The starting design is a 74-residue minibinder against a single-stranded DNA-binding protein from Bifidobacterium. All structures and outcomes here are computed predictions, and real binding may differ.

Target sequence: MKNTVWLHGTLAQDPRYAGAGAMRVATLSVSVPYPDGQEREPVPVQARARHCDYLQREQPLKGDEIMLRGRVGRSQNGESVVIASAIALHPSTEQRRES

Starting design: MEVNEEEAKKYRFEGEFDPDEVFEALSKKVSKKSRKLVKKVLNKLKKKGRSSETIVAIIFRNFTRLIKEEKKNQ

In silico complex, binder last:
Amino acid sequence: MKNTVWLHGTLAQDPRYAGAGAMRVATLSVSVPYPDGQEREPVPVQARARHCDYLQREQPLKGDEIMLRGRVGRSQNGESVVIASAIALHPSTEQRRES
Amino acid sequence: MEVNEEEAKKYRFEGEFDPDEVFEALSKKVSKKSRKLVKKVLNKLKKKGRSSETIVAIIFRNFTRLIKEEKKNQ
């Protein structure tokens, strides 16, 4: 129950993609705003396999709004990371421009 | 407090989102006044029979706007 994490914020940098086949992964940094302007470290997020494919198809960029549901897991480095299980993107500026 | 459903259709989803779960998670980031406003929108959209994706998108945008407004007002 306490394993579920909800993140709502913006991408702190462009997503990074690595791996192939079953090991493919997108790495995200999500900036979560605080009400009183306090700056917090961006939350590291991994989107694996099909979730990686989704991000590669949508091509979100730094500054884009993201909402996701995930769980706490470990990266290959052993560091805590949120493993996304559902992702919502708003195409903020790049899709609304005519180019 | 009407919402732009055309903007909500621009959200892209992967996986399932439960509107009530999203509402509860985001409502913790805003004042009781703002929570009440978004709750009314949530109930209105449920009554209209909107899809979960549409409801989530609209709630998402409303909370994002209110969080930014409250950040400015302290």

A short binder strand, Arg12 to Glu14, pairs with the target's backbone at Leu89 and Ile87. Just beyond it, the binder's Phe17 rests against several target strand residues. The binder's second helix covers target Trp6, His8 and Met67, while its fourth reaches Pro33, Glu65 and His90. Each trial makes substitutions in the running best, initially this design.

## Trial 1: E14D

Binder Glu14 hydrogen-bonds to target His51 and lies against Tyr54. In what direction, if any, would E14D move predicted binding?

It stays put. Aspartate keeps the same partners, so a shorter acid seems to suffice, although binder Arg12 stops packing against target Tyr54 and binder Arg61 loses its bond to target His90.

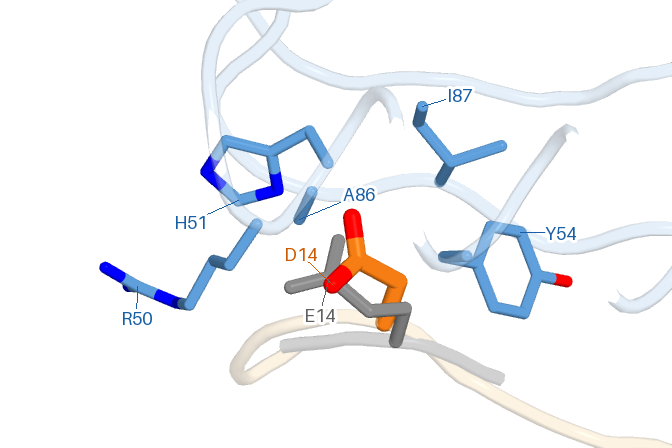
E14D, with the old side chain gray, the new one orange, and target residues including His51 and Tyr54 blue. Throughout, dashed lines are the polar contacts of just the one model drawn; the description keeps to bonds found in a majority of the models.

## Trial 2: G15A

The binder's loop residue Gly15 only grazes target Ser85 and Ala86. Would you label G15A a gain, a loss or neutral?

A predicted loss, with no reliable placement on the target. The loop may need a backbone shape that glycine adopts more easily.

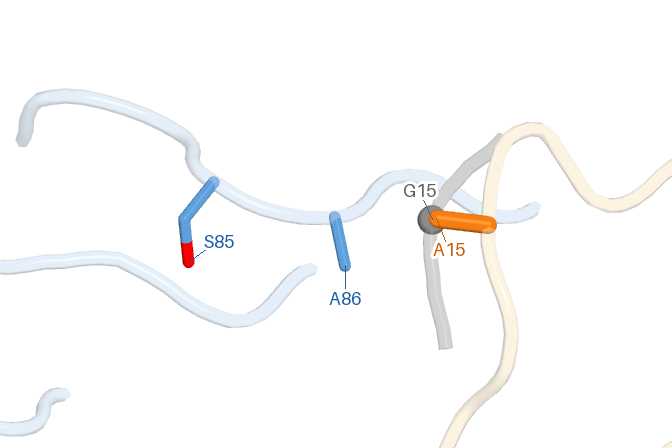
G15A beside target Ser85 and Ala86.

## Trial 3: K10Y, R12M, F17L

Binder Lys10 skims target Leu89 and Pro91, Arg12 leans on target Tyr54 and Glu58, and Phe17 sits among target Trp6, Leu68 and Ala86 to Ala88. With K10Y, R12M and F17L, is binding expected to be less or more avid?

Far less avid, and no dependable complex emerges. Losing the Phe17 ring is a plausible cause, but the substitutions cannot be separated.

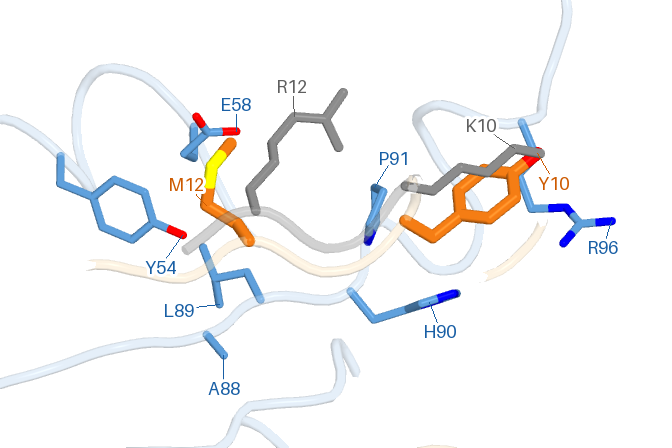
R12M and K10Y laid onto the earlier pose, near target Tyr54, Glu58 and Pro91.

## Trial 4: K10M

Lys10, in the binder's first helix, lies at the fringe by target Leu89 and Pro91. Is K10M affinity-enhancing, affinity-reducing or neutral?

Neutral in the prediction. Methionine merely brushes those residues and target His90, probably burying too little surface to matter.

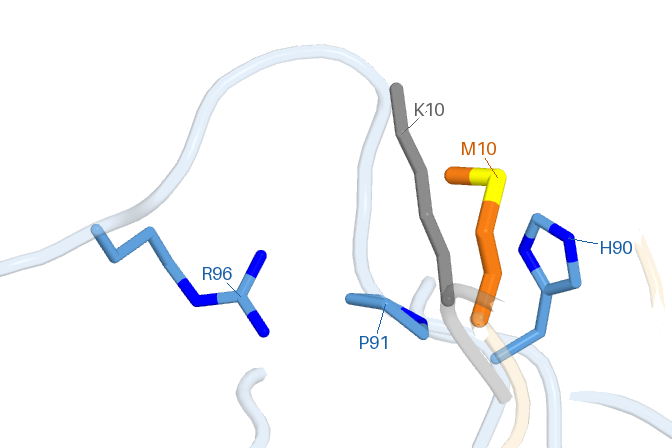
K10M near target His90 and Pro91.

## Trial 5: E7R, F17Y

Binder Glu7 scarcely reaches target His90, while Phe17 nestles against target Trp6 and Ile87. Would you regret ordering E7R with F17Y?

Probably; predicted binding gets much worse, leaving the binder's position uncertain. An added hydroxyl may suit this largely nonpolar patch poorly, though the charge reversal could also contribute.

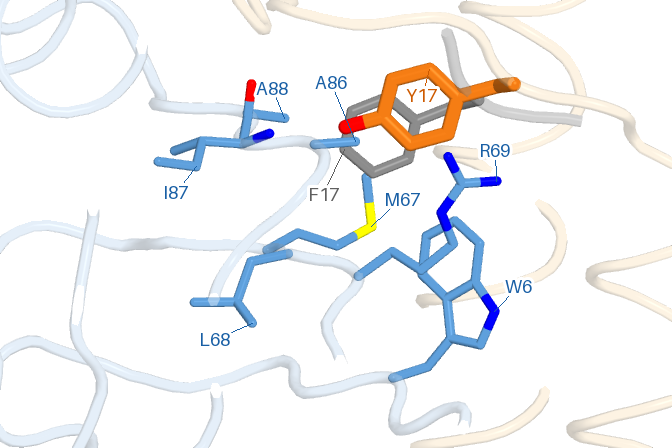
F17Y among target Trp6, Met67 and Ile87.

## Trial 6: R12K, E14D

On the binder strand, Arg12 meets target Tyr54 and Glu58, and Glu14 meets target His51 and Tyr54. Which way, if any, would R12K with E14D move binding?

Upward, by prediction, and the pair joins the running best. Both residues keep their charges and partners, so the contacts do not explain the gain. E14D alone is neutral, which points to the lysine or the combination.

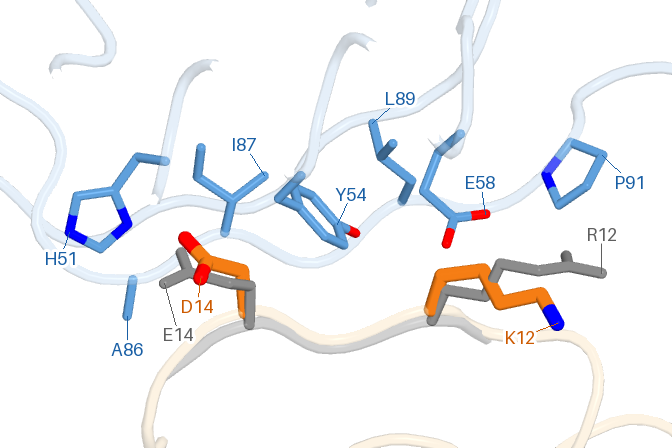
R12K and E14D beside target His51, Tyr54 and Glu58.

## Trial 7: K10Y, K12P

Binder Lys10 grazes target Pro91, and Lys12 pairs with the backbone of target Leu89. Is K10Y with K12P a gain, a loss or neutral?

Neutral, as computed. Proline, lacking an amide hydrogen, loses that pairing but keeps a backbone bond to target Tyr54, while Tyr10 hardly reaches target Arg97. New packing elsewhere, including binder Asp14 against target Ile87, may compensate.

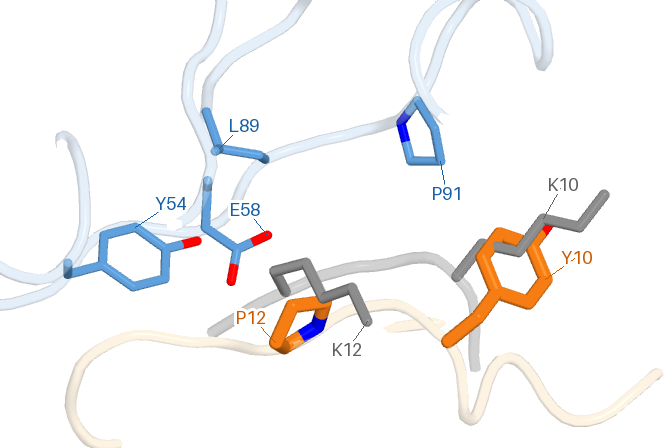
K10Y and K12P near target Tyr54, Leu89 and Pro91.

## Trial 8: F13I, T64K

The binder strand's Phe13 rests on target Ala88, and Thr64, in the fourth helix, hydrogen-bonds to target His8 and Glu65. Would F13I with T64K bind less or more avidly than the running best?

Much less avidly, the prediction says, with no trustworthy arrangement to inspect. Either removing the ring or replacing a small polar group with a long cation could spoil the fit.

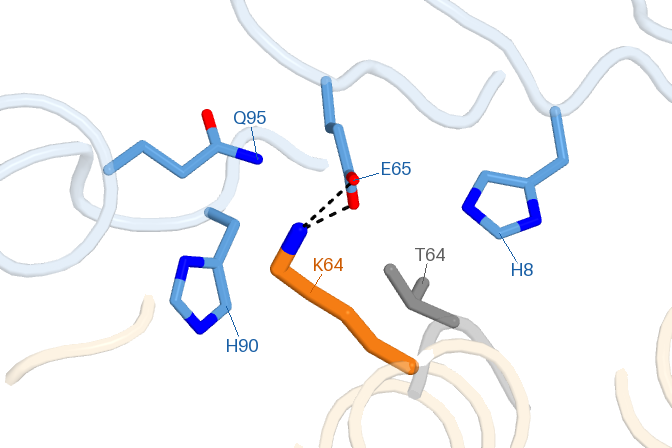
T64K near target His8, Glu65 and His90.

## Trial 9: Y11F, D14S

The binder's loop residue Tyr11 touches target His90, and Asp14 bonds to target His51. Would you classify Y11F with D14S as affinity-enhancing, affinity-reducing or neutral?

Neutral for modelled affinity. Phenylalanine retains the His90 contact and serine the His51 bond, suggesting that neither the tyrosine hydroxyl nor the acid's charge is essential.

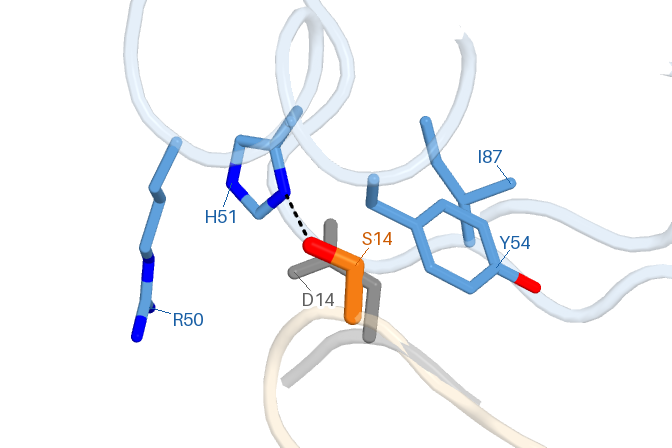
D14S beside target His51, Tyr54 and Ile87.

## Trial 10: F60I

From the binder's fourth helix, Phe60 presses against target His8, Ile66, Met67 and Ala88. Is F60I an order you would regret?

No, it greatly improves predicted binding and is carried forward. Of those partners, Ile60 keeps only Met67, while binder Lys10 gains contact with target His90. A smaller hydrophobic side chain may let the surfaces settle together more comfortably.

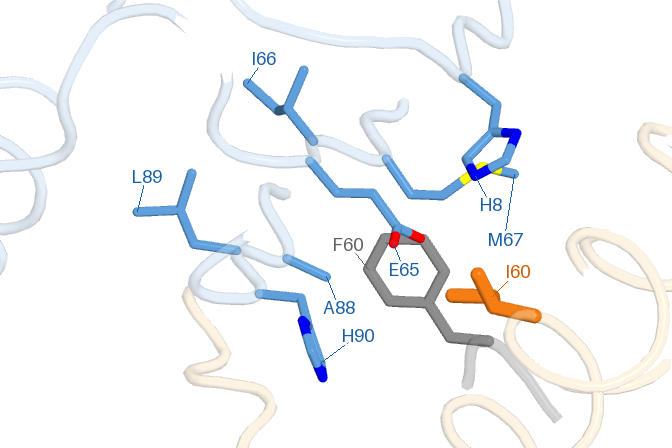
F60I facing target His8, Met67 and Ala88.

## Trial 11: E21A

Glu21, in the binder's second helix, lies against target Trp6. Where, if anywhere, would E21A move binding?

Nowhere; predicted binding holds about level. Alanine still touches Trp6, so the carboxylate appears dispensable.

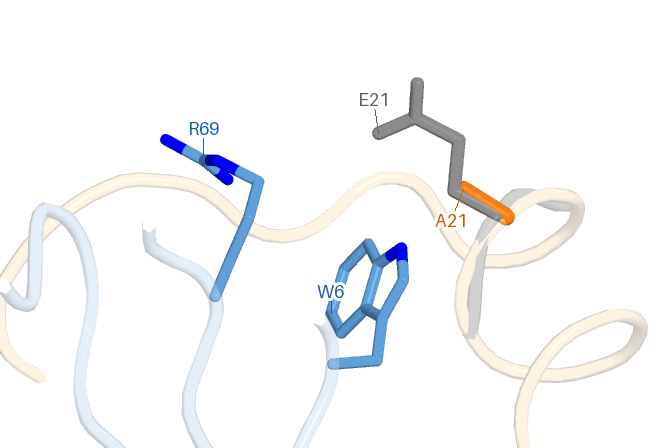
E21A near target Trp6 and Arg69.

## Trial 12: F17Y, E21F

Binder Phe17 and Glu21 both contact target Trp6, and Phe17 also meets target Met67 and Ile87. Would you call F17Y with E21F a gain, a loss or neutral?

A large predicted loss, without a credible bound position. The hydroxyl may be costly to bury, the extra ring may crowd Trp6, or both.

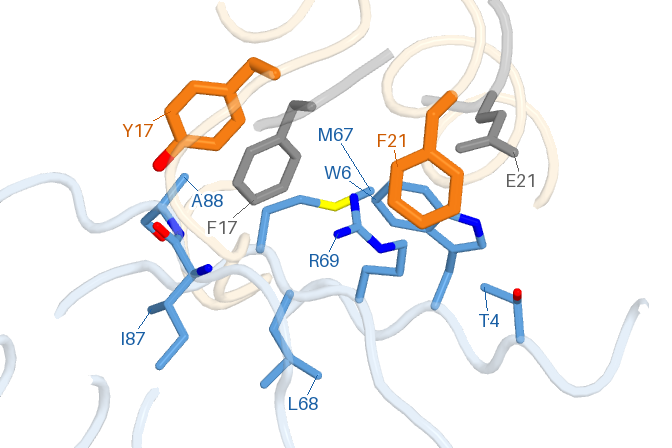
F17Y and E21F laid onto the earlier pose, around target Trp6, Met67 and Arg69.

## Trial 13: E16D, I67F

The backbone of binder loop residue Glu16 bonds to target Arg69, while Ile67, in the fourth helix, now has no steady partner. Does E16D with I67F make binding less or more avid?

More avid, as modelled, and both enter the running best. Asp16 keeps the backbone bond, and Phe67 settles onto target Pro33, Tyr34 and Pro35. Aromatic rings pack well against prolines, making this a likely source of the gain, though neither substitution is tested alone.

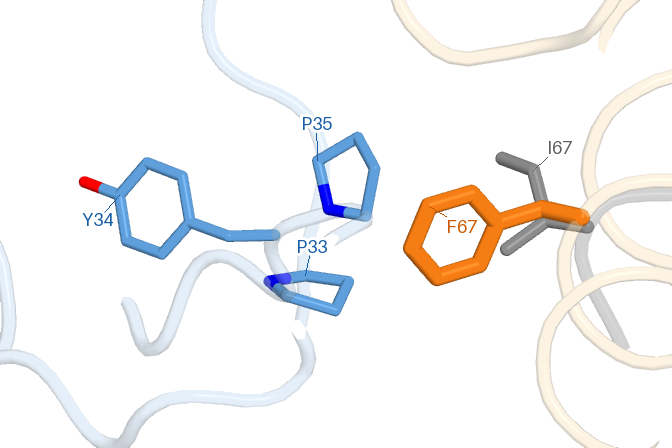
I67F beside target Pro33, Tyr34 and Pro35.

## Trial 14: D14S, D16S, I60Y

Binder Asp14 and Asp16 bond to target His51 and Arg69 respectively, and Ile60 touches target His8 and Met67. Are D14S, D16S and I60Y together affinity-enhancing, affinity-reducing or neutral?

Strongly affinity-reducing in the prediction. Both serines preserve those bonds, and Tyr60 adds contact with target Ala88 and His90, but binder Glu7 and Tyr11 lose their bonds to target His90 and Glu65. The bulky ring may displace its neighbours, though removing two negative charges could also matter.

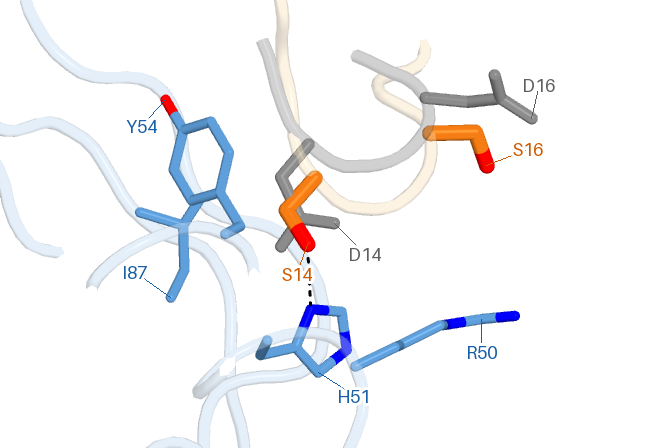
D14S and D16S with target Arg50, His51 and Tyr54.

## Trial 15: F17Y, T64V

Binder Phe17 contacts target Trp6, Met67 and Ala86 to Ala88, while Thr64 now only skirts target His8 and Glu65. Would ordering F17Y with T64V be cause for regret?

Probably; computed binding worsens. Tyr17 hydrogen-bonds to the target backbone at Ile87 and Ala88 but loses Met67. Those bonds may not repay stripping water from the hydroxyl. Val64 remains peripheral, yet cannot be ruled out.

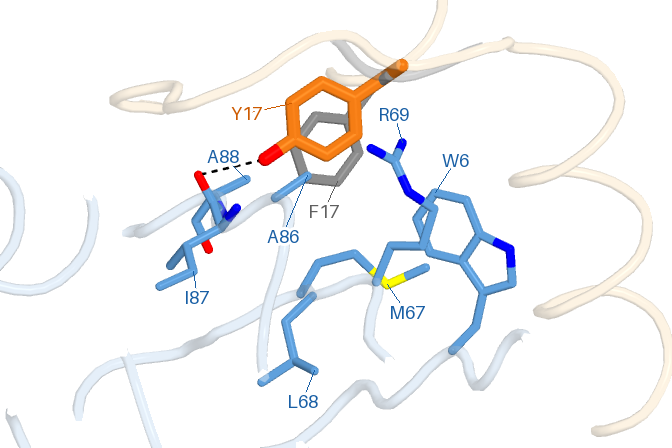
F17Y with target Trp6, Ile87 and Ala88.

## Trial 16: N4D, T54M, N62L

Binder Asn4, in a loop, and Thr54 and Asn62, in the fourth helix, make no lasting target contact. In what direction, if any, would N4D, T54M and N62L move binding?

Upward in the prediction, and all three are kept. The new residues have no steady target partners either, so contacts offer no explanation. Methionine and leucine favor helices and might stabilize the binder's fold.

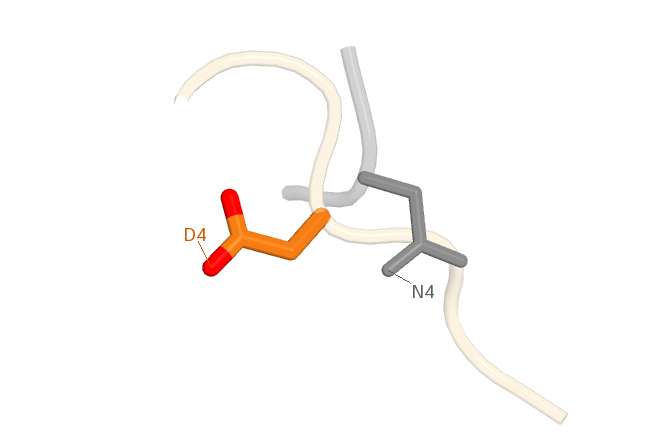
N4D, with no target residue near enough to draw.

## Trial 17: K12R, E21D

Binder Lys12 lies along target Tyr54 and Glu58, and Glu21 meets target Trp6. Does K12R with E21D count as a gain, a loss or neutral?

Neutral for predicted binding, so the running best stands. Arg12 stops packing against Tyr54 but keeps its backbone bonds, and Asp21 still touches Trp6. Conserving both charges probably leaves the interface little disturbed.

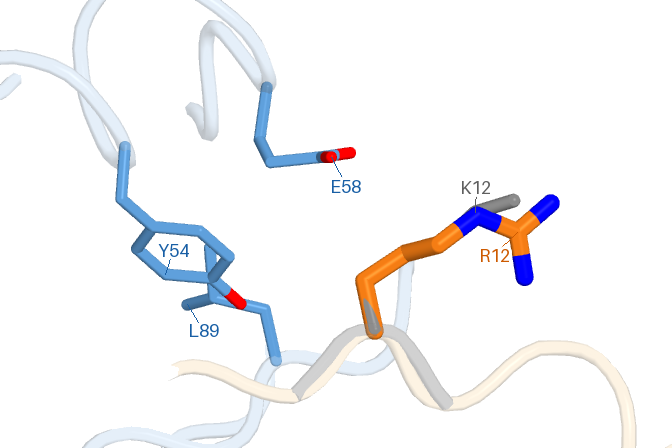
K12R beside target Tyr54, Glu58 and Leu89.

## What this target wants

The overall best comes from trial 16 and is predicted to bind far better than the start, with a confidently modelled interface. It carries N4D, R12K, E14D, E16D, T54M, F60I, N62L and I67F.

Final design: MEVDEEEAKKYKFDGDFDPDEVFEALSKKVSKKSRKLVKKVLNKLKKKGRSSEMIVAIIIRLFTRLFKEEKKNQ

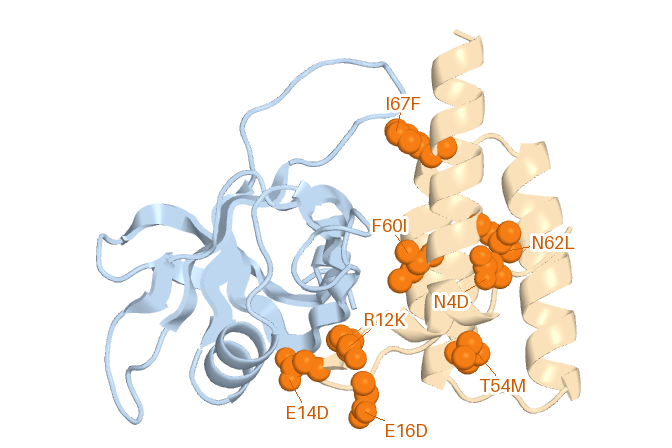
The final complex, with the target pale blue, the binder pale orange and substituted side chains as orange spheres.

The predictions favor a binder strand paired with the target's Ile87 to Leu89 edge, with a hydrogen-bonding side chain at binder position 14 for target His51. They favor keeping binder Gly15 and, against target Trp6, Phe17. Every variant with leucine or tyrosine at 17 fares worse, though always alongside other substitutions.

On the binder's fourth helix, the clearest preference is for compact, hydrophobic isoleucine at 60, facing target Met67, and aromatic rings there are best avoided. A ring does appear welcome at binder position 67, against the target's Pro33 to Pro35 loop, and helix-friendly residues away from the interface may help. Binder positions 10, 12 and 21 accept several side chains, whereas the predictions argue against combining F13I with T64K.